Varying a nanobody against an Antarcticimicrobium globin

Target globin, possibly one domain of a larger protein: MLTNDLCETLPLVFQNKARIADRFYQAMFRLAPETRAHFGGGFGEQKSVFAMLIVKIAQSAGNPDALEQIARHMVEVHRRHGISAADFRIAGRALREALESSLSEGLTVRQLARWTRVADTLIQRMIALSD

Starting nanobody (VHH): QVQLVESGGGLVQPGGSLRLSCAASGFFIELSSMYWVRQAPGKGPEWLSHMKYDGSIKKYTDSVKGRFTISRDNAKNTLYLQMNSLKPDDTAVYYCVAKGFFSPGDLYWGQGTQVTVSS

In silico complex, binder last:
Amino acid sequence: MLTNDLCETLPLVFQNKARIADRFYQAMFRLAPETRAHFGGGFGEQKSVFAMLIVKIAQSAGNPDALEQIARHMVEVHRRHGISAADFRIAGRALREALESSLSEGLTVRQLARWTRVADTLIQRMIALSD
Amino acid sequence: QVQLVESGGGLVQPGGSLRLSCAASGFFIELSSMYWVRQAPGKGPEWLSHMKYDGSIKKYTDSVKGRFTISRDNAKNTLYLQMNSLKPDDTAVYYCVAKGFFSPGDLYWGQGTQVTVSS
């Protein structure tokens, strides 16, 4: 359920979506350099699409059914590329790092913890859905 | 699994109109770049229009500019192509195409819908 406290933070998340996406990929490539090979000449577009995903996650934070559908989308679009549960665990670490580094100045510690919990919940569903 | 299913094709007289639909499942169309592509008999594929993930329309090819309009309904997860002032040269199989998450060659194609424009 999205609380009033989280609703107040939505504009800041939307304002920082591009930064979050950029820092996510920086962390991904540091933590798992081999993943860089998946993102040939179209990488700028992938970052922008991920920024739109950040918005969709933020809008869905209080709705478990919507978060489930996002998890299913993410697993399905990765399915034919051999992405594993271990890769999603690394992505979860990268996403947490991106949220913390992008939002810490504008959020309370409690608000940031709530957003990282939303991200963690999504990643755990993605892991559970991947075979 | 990702699926794209086109519909709305058929036989129409020159000057007529058709609206094609592309129902997507297994992914969110607002998180993908979407295209309409057609292939006429004996010709290579012609990429007609591109709607980016943010809803912006990148370009229409000159042969359809002003006559065709790409749009989408995110709630229905459906892409549309409104085709007006149809000409015999528009006769083709029309495909809906989604760009996958990875490199540019990562594409998902529908089965196509036939449009025939003749007297």

The site was mostly helical, with hydrophobic target residues such as Val49, Met52, Leu53 and Val77 among charged Glu45, Lys56 and Arg80 and several histidines. In the binder's CDR1 loop, Phe28 and Leu31 packed against the target and Glu30 paired with its Lys56. CDR2 contributed Tyr53, while CDR3 placed Phe101 and Phe102 against the target's Phe39 and His78. Numbering is sequential along each chain, not an antibody scheme.

All structures and binding effects here, however plausible, were computed rather than measured. Each variant was made from, and compared with, the best design so far, called the incumbent. Substitutions always refer to the binder.

Pro104Tyr, in CDR3, scored below the starting design. The proline had only grazed the target's Gly42, and the variant could not be placed confidently on the globin. With so little contact to lose, the old interface offered no clear explanation.

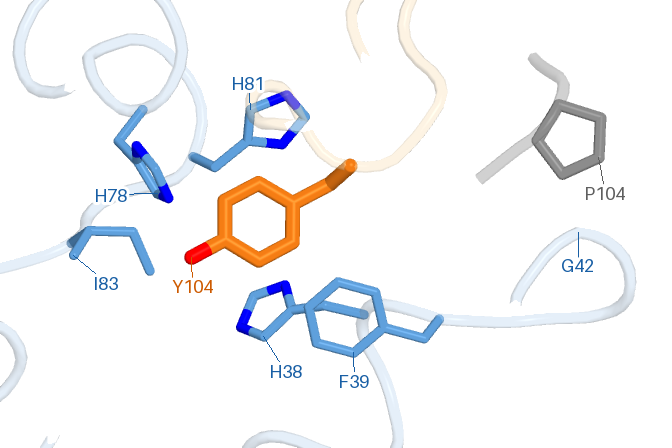
Pro104Tyr laid onto the earlier pose near target His38, Phe39 and Gly42, with the old side chain gray, the new one orange and target residues blue. In every panel, a dashed line is a polar contact in that particular model; the discussion ignores those that don't recur across predictions.

Phe102Leu also scored below the start. The CDR3 ring had lain against the target's His38, Phe39, His78, His81 and Ile83, and the leucine variant had no reliable pose. In that arrangement, a smaller, nonaromatic side chain may have filled the space poorly.

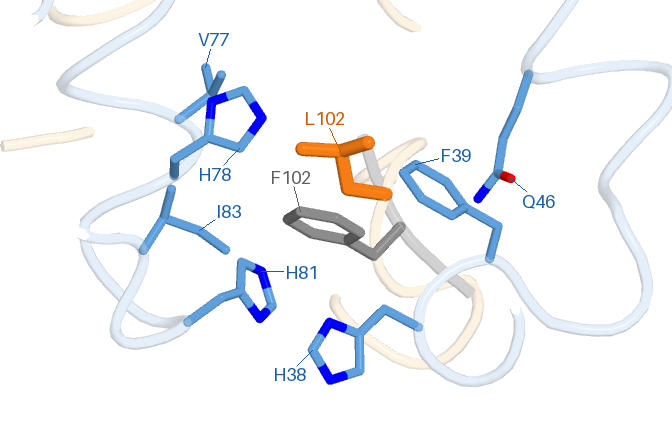
Phe102Leu with target His38, Phe39, His78 and His81.

Together, Tyr53Trp, Phe101Met and Tyr108Lys scored far below the start. All replaced contacting rings, including CDR3's Tyr108, which had packed against and hydrogen-bonded to the target's Arg80. Lysine there might have met charge repulsion, but the pose was uncertain and no substitution could be singled out.

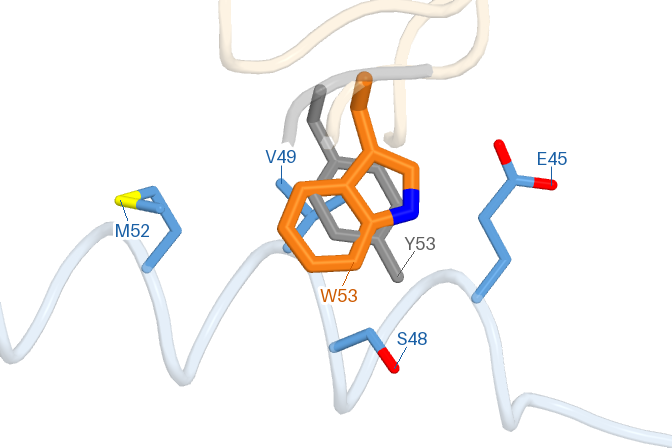
Tyr53Trp with target Glu45, Ser48, Val49 and Met52.

Ser103Pro scored far above the start and became the incumbent. Serine had made a backbone hydrogen bond with the target's His38, whereas proline packed against its His81, and the pose shifted. Binder Phe101 left target Phe39 for Glu45 and Val49, binder Phe102 also reached Val49, and CDR1 lost some contact with target His73. Proline restricts the backbone and has no amide hydrogen to donate, so it probably favored a different seating of CDR3.

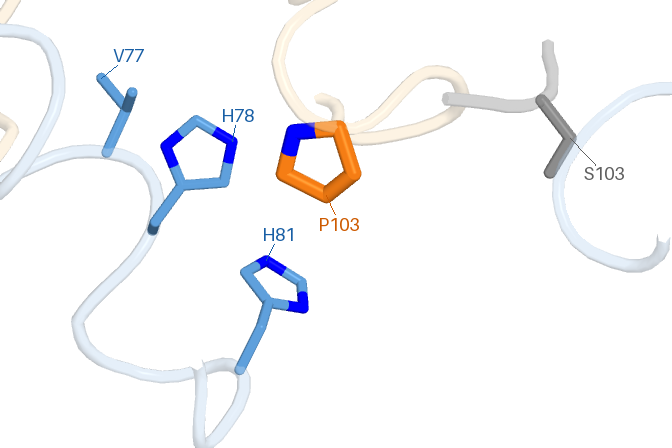
Ser103Pro near target Val77, His78 and His81, with the old binder laid onto the new pose.

On this new background, Pro104Tyr scored far below the incumbent. Pro104 had now been resting on the target's Phe39 and Gln46, but tyrosine went to His78, His81 and Ile83. Binder Pro103 lost its contact with His81, and binder Asp106 its salt bridge to target Arg80. In this loop, the large ring seemed to displace its neighbors.

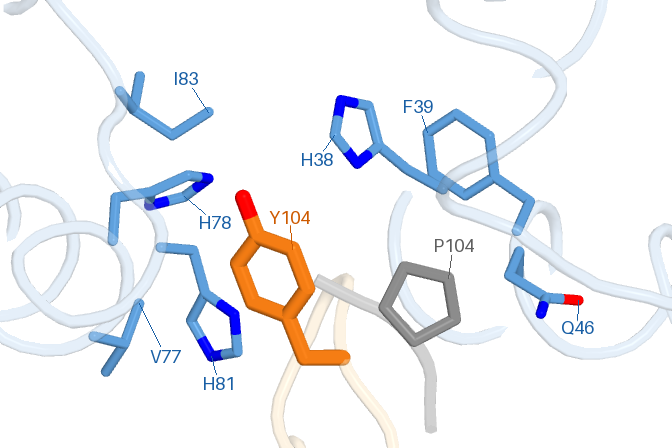
Pro104Tyr with target Phe39, Gln46, His78, His81 and Ile83.

The combination of Tyr53Trp, Phe101Tyr and Asp106Ser scored below the incumbent. Both new rings hydrogen-bonded to the target's Glu45, and tryptophan preserved the old packing. In CDR3, however, serine gave up aspartate's salt bridge to target Arg80 and hydrogen bond to His81. That loss, or tryptophan's bulk, may have outweighed the new bonds.

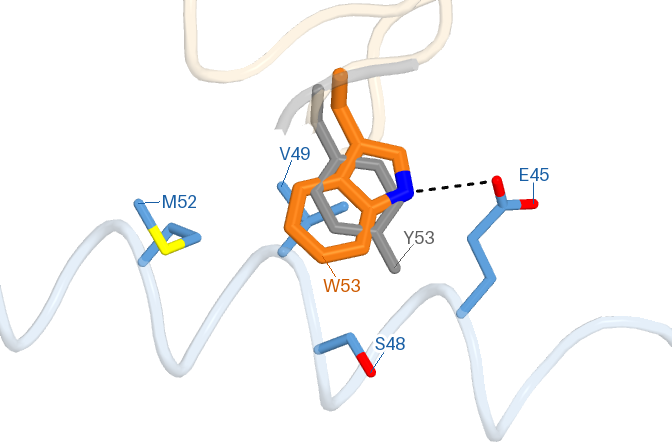
Tyr53Trp beside target Glu45, Ser48, Val49 and Met52.

Gly26Phe, Phe101Ser and Asp106Ser scored far below the incumbent. Position 26 in CDR1 remained peripheral despite its new ring. Ser101 kept the backbone hydrogen bond to the target's Gln46 but packed only on Val49, and Ser106 again lacked aspartate's polar contacts. Binder Phe102 also slipped off target Leu53. Added CDR1 contact with target His73 apparently could not offset a weaker CDR3 fit.

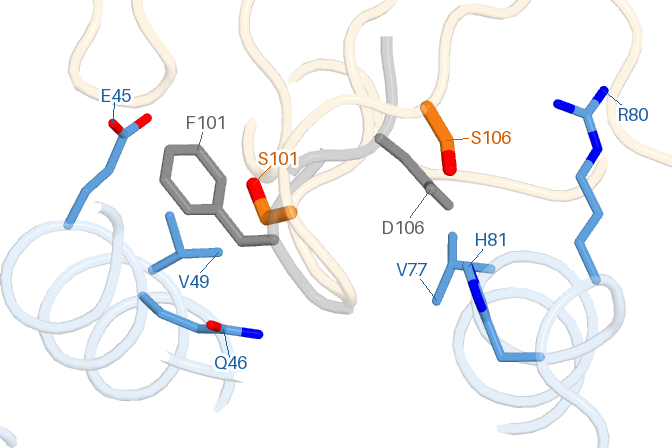
Phe101Ser and Asp106Ser with target Glu45, Gln46, Val49, Arg80 and His81.

A variant carrying Phe27Leu, Phe101Tyr and Pro104Leu scored far below the incumbent. CDR1 position 27 stayed marginal. Tyr101 turned from the target's Glu45 toward Met74 and Val77, while Leu104 exchanged target Phe39 for Glu45. Removing proline may have let the loop rearrange unfavorably, although the contacts did not clearly account for so large a drop.

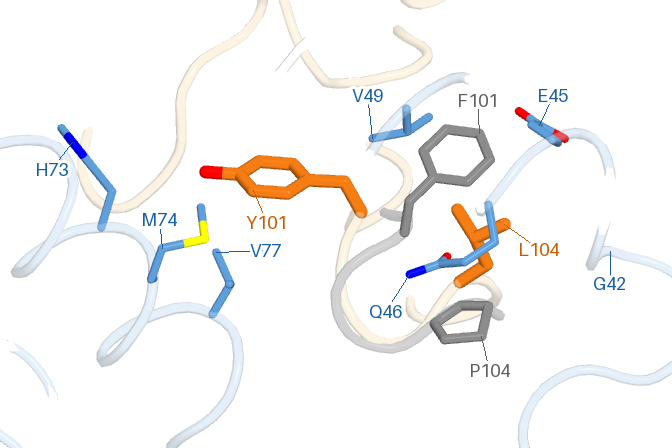
Phe101Tyr and Pro104Leu with target Glu45, Gln46, Val49, Met74 and Val77.

With Glu30Gln, Lys99Asn and Phe101Tyr, the design scored far below the incumbent and had no dependable pose. Binder Glu30 had formed a salt bridge with the target's Lys56, and Lys99 in CDR3 another with its Glu45. Neutral amides cannot supply that charge pairing, a plausible cost, though neither was tested alone.

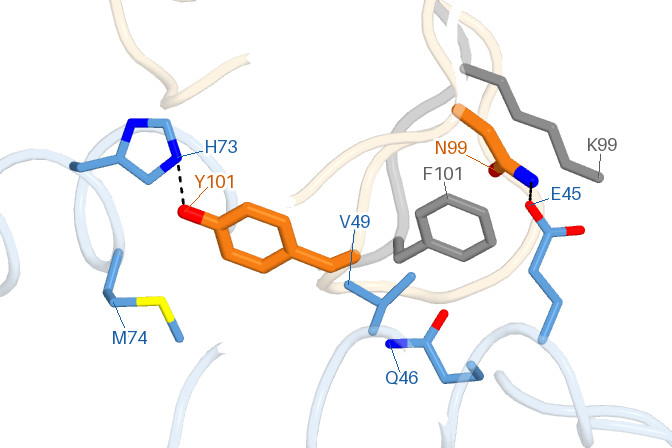
Phe101Tyr and Lys99Asn with target Glu45, Gln46 and Val49.

Phe28Tyr, Phe101Tyr and Pro104Tyr scored above the incumbent, and all were carried forward. Tyr28 kept the old packing and added a hydrogen bond to the backbone of target Ile70. Tyr101 likewise kept its packing and hydrogen-bonded to target Glu45. Tyr104 settled against the target's His38, Phe39 and His81, a different placement from the one it took alone in the Pro103 design. Its effect thus appeared to depend on its companions, and the credit belonged to the set.

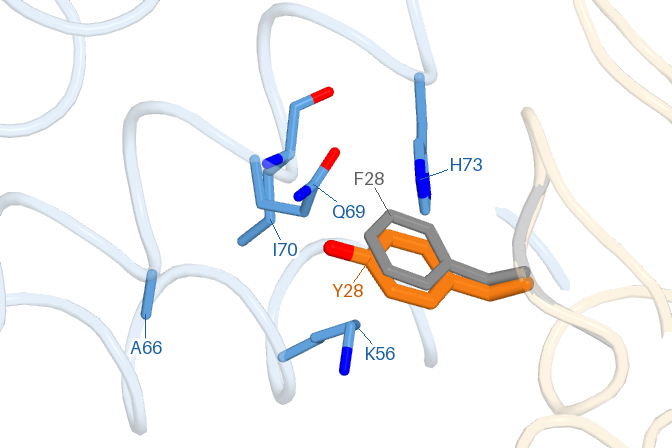
Phe28Tyr with target Lys56, Gln69, Ile70 and His73.

Phe27Gln, Leu31Met and Pro103Asn scored far below the new incumbent, leaving the pose unresolved. Phe27 had made little contact, but Leu31 had packed on the target's Met52 and Leu53, and Pro103 on its His78 and His81. Given the earlier effect of introducing that proline, its removal was the likeliest cause.

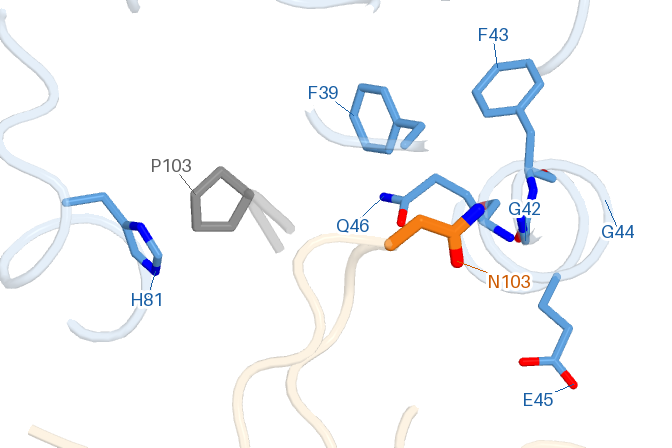
Pro103Asn laid onto the earlier pose, with target Phe39, Gln46 and His81.

Next, Tyr28Phe, Gly100Ile and Phe102Leu scored above the incumbent and together replaced it. Restoring Phe28 removed the hydrogen bond to target Ile70, showing it was dispensable here. Ile100 packed on the target's Val77, where glycine had made no steady contact, and binder Val2 and Pro103 joined it. Binder Lys52 took over from Lys99 in pairing with target Glu45.

Leu102 retained the target's Val49, Leu53 and Met74 while losing Phe50. The same substitution had scored below the start, but position 102 had then faced a largely aromatic patch. These more aliphatic surroundings plausibly suited leucine better.

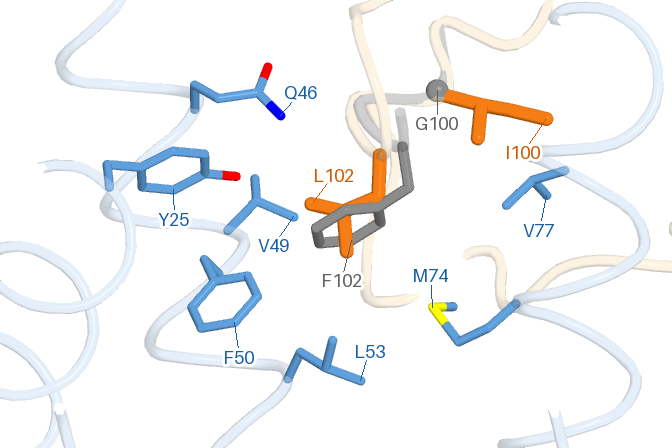
Phe102Leu and Gly100Ile with target Val49, Phe50, Leu53, Met74 and Val77.

Phe27Thr, Tyr53Arg and Gly105Val scored far below the incumbent. Thr27 remained marginal, and Val105 in CDR3 gained packing on the target's Gln46. Tyr53 had covered target Glu45, Ser48, Val49 and Met52, but arginine kept only Val49 and made no salt bridge to Glu45. Binder Lys52 and Tyr101 also lost their bonds to that glutamate. A flexible, charged chain was probably a poor replacement for the broad ring.

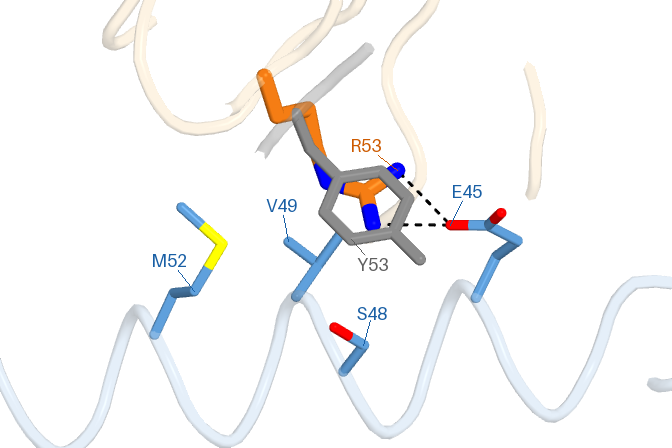
Tyr53Arg with target Glu45, Ser48, Val49 and Met52.

The set Tyr53Thr, Tyr101Glu and Asp106Leu also scored far below the incumbent. Threonine reached only the target's Val49, and Leu106 could not keep the hydrogen bond to its His81. Glu101 hydrogen-bonded to target Gln46 but brought a negative charge close to Glu45, which lost its salt bridge with binder Lys52. Repulsion and reduced packing probably both contributed.

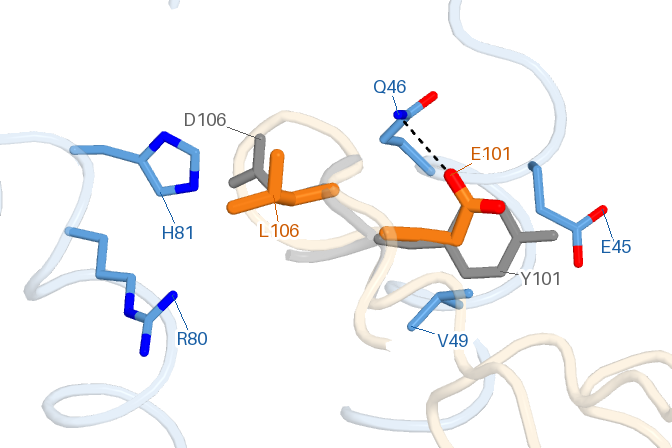
Tyr101Glu and Asp106Leu with target Glu45, Gln46, Arg80 and His81.

Combining Phe27Asn, Glu30Thr and Leu102Met gave a variant that scored far below the incumbent. Asn27 made a backbone hydrogen bond to the target's Lys56, but Thr30 lost the salt bridge to it. Met102 held target Leu53 and gained Phe50 while leaving Val49 and Met74. Binder Lys52 and Tyr108 also lost polar contacts. This again suggested, without isolating it, a role for Glu30's charge.

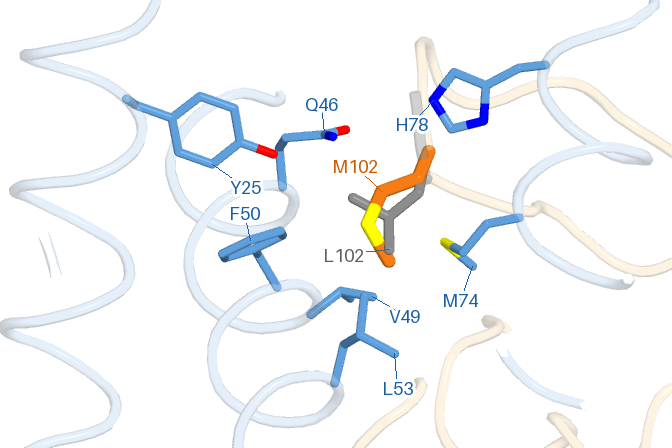
Leu102Met with target Val49, Phe50, Leu53 and Met74.

Gly105His, Asp106Gln and Tyr108Trp scored about level with the incumbent, which was retained. His105 hydrogen-bonded to the target's Gln46. Gln106 traded a hydrogen bond to target His81 for packing there and a bond to the Val77 backbone. Trp108 still packed on target Arg80, without tyrosine's hydrogen bond. Binder Lys52 and Tyr101 lost their bonds to target Glu45, so gains and losses may have cancelled.

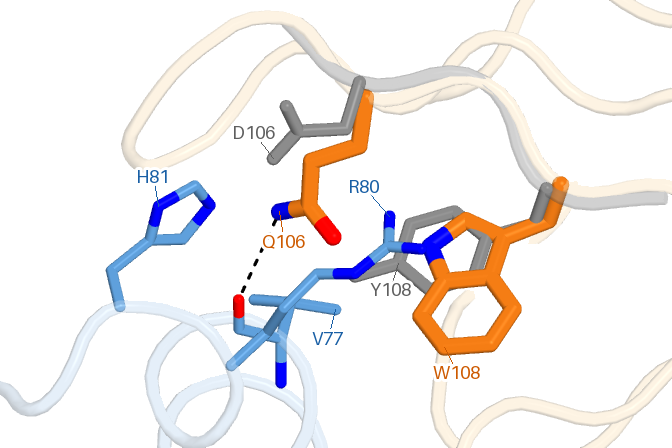
Asp106Gln and Tyr108Trp with target Val77, Arg80 and His81.

Tyr53Gln, Leu102Tyr and Pro103Ile scored far below the incumbent and yielded no trustworthy pose. They removed the CDR2 ring, put a hydroxyl where leucine had met the target's hydrophobic Val49, Leu53 and Met74, and replaced the proline lying against its Val77, His78 and His81. Any of these could have hurt.

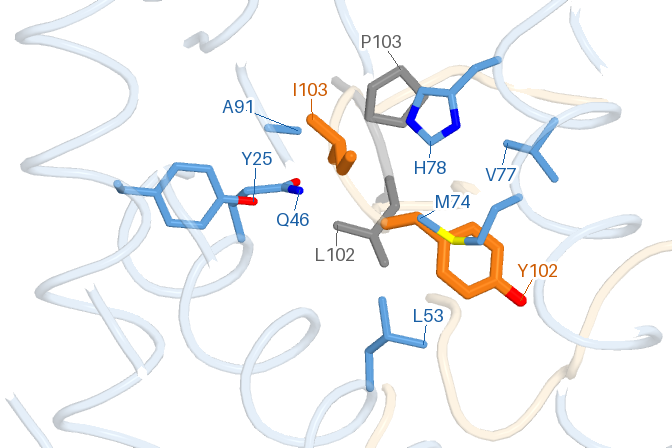
Pro103Ile and Leu102Tyr with target Gln46, Leu53, Met74, Val77 and His78.

The best design overall carried Gly100Ile, Phe101Tyr, Phe102Leu, Ser103Pro and Pro104Tyr, all in CDR3. It scored far above the start, with a confidently predicted interface.

Its sequence: QVQLVESGGGLVQPGGSLRLSCAASGFFIELSSMYWVRQAPGKGPEWLSHMKYDGSIKKYTDSVKGRFTISRDNAKNTLYLQMNSLKPDDTAVYYCVAKIYLPYGDLYWGQGTQVTVSS

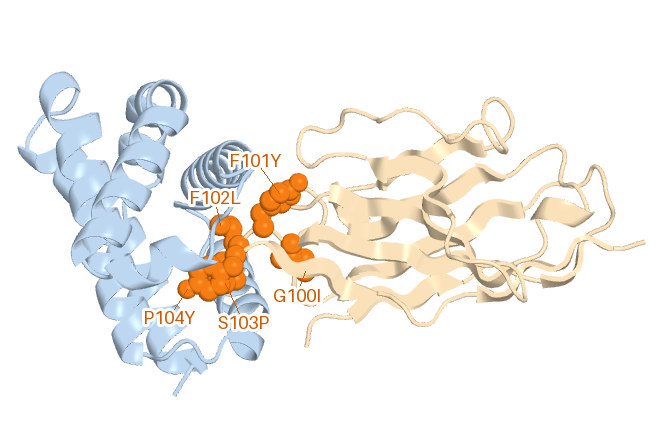
The whole final complex, with the target pale blue, the binder pale orange and side chains differing from the start as orange spheres.

For this target, the predictions favored a CDR3 built around proline at binder position 103, the only substitution that improved a design by itself. Around it, they favored aliphatic side chains at 100, against target Val77, and at 102, against target Val49, Leu53 and Met74. Tyrosines suited 101, beside target Glu45, and 104, against target His38, Phe39 and His81. These four were gained only in combinations, and those at 102 and 104 depended on context.

Elsewhere, the favored binder kept a ring at 28 on target Ile70 and His73, leucine at 31 and tyrosine at 53 against target Met52, an acid at 30 facing target Lys56, and a lysine near target Glu45. A polar side chain long enough to reach target His81 suited 106, and an aromatic ring at 108 lay against target Arg80.

The predictions argued against replacing Pro103, losing the rings at 53 or 101, neutralizing Glu30 or placing an acid beside the target's Glu45, although these warnings came largely from combined substitutions. Extra hydrogen bonds or salt bridges did not guarantee better predicted binding, and each side chain had to be judged in the pose its neighbors allowed.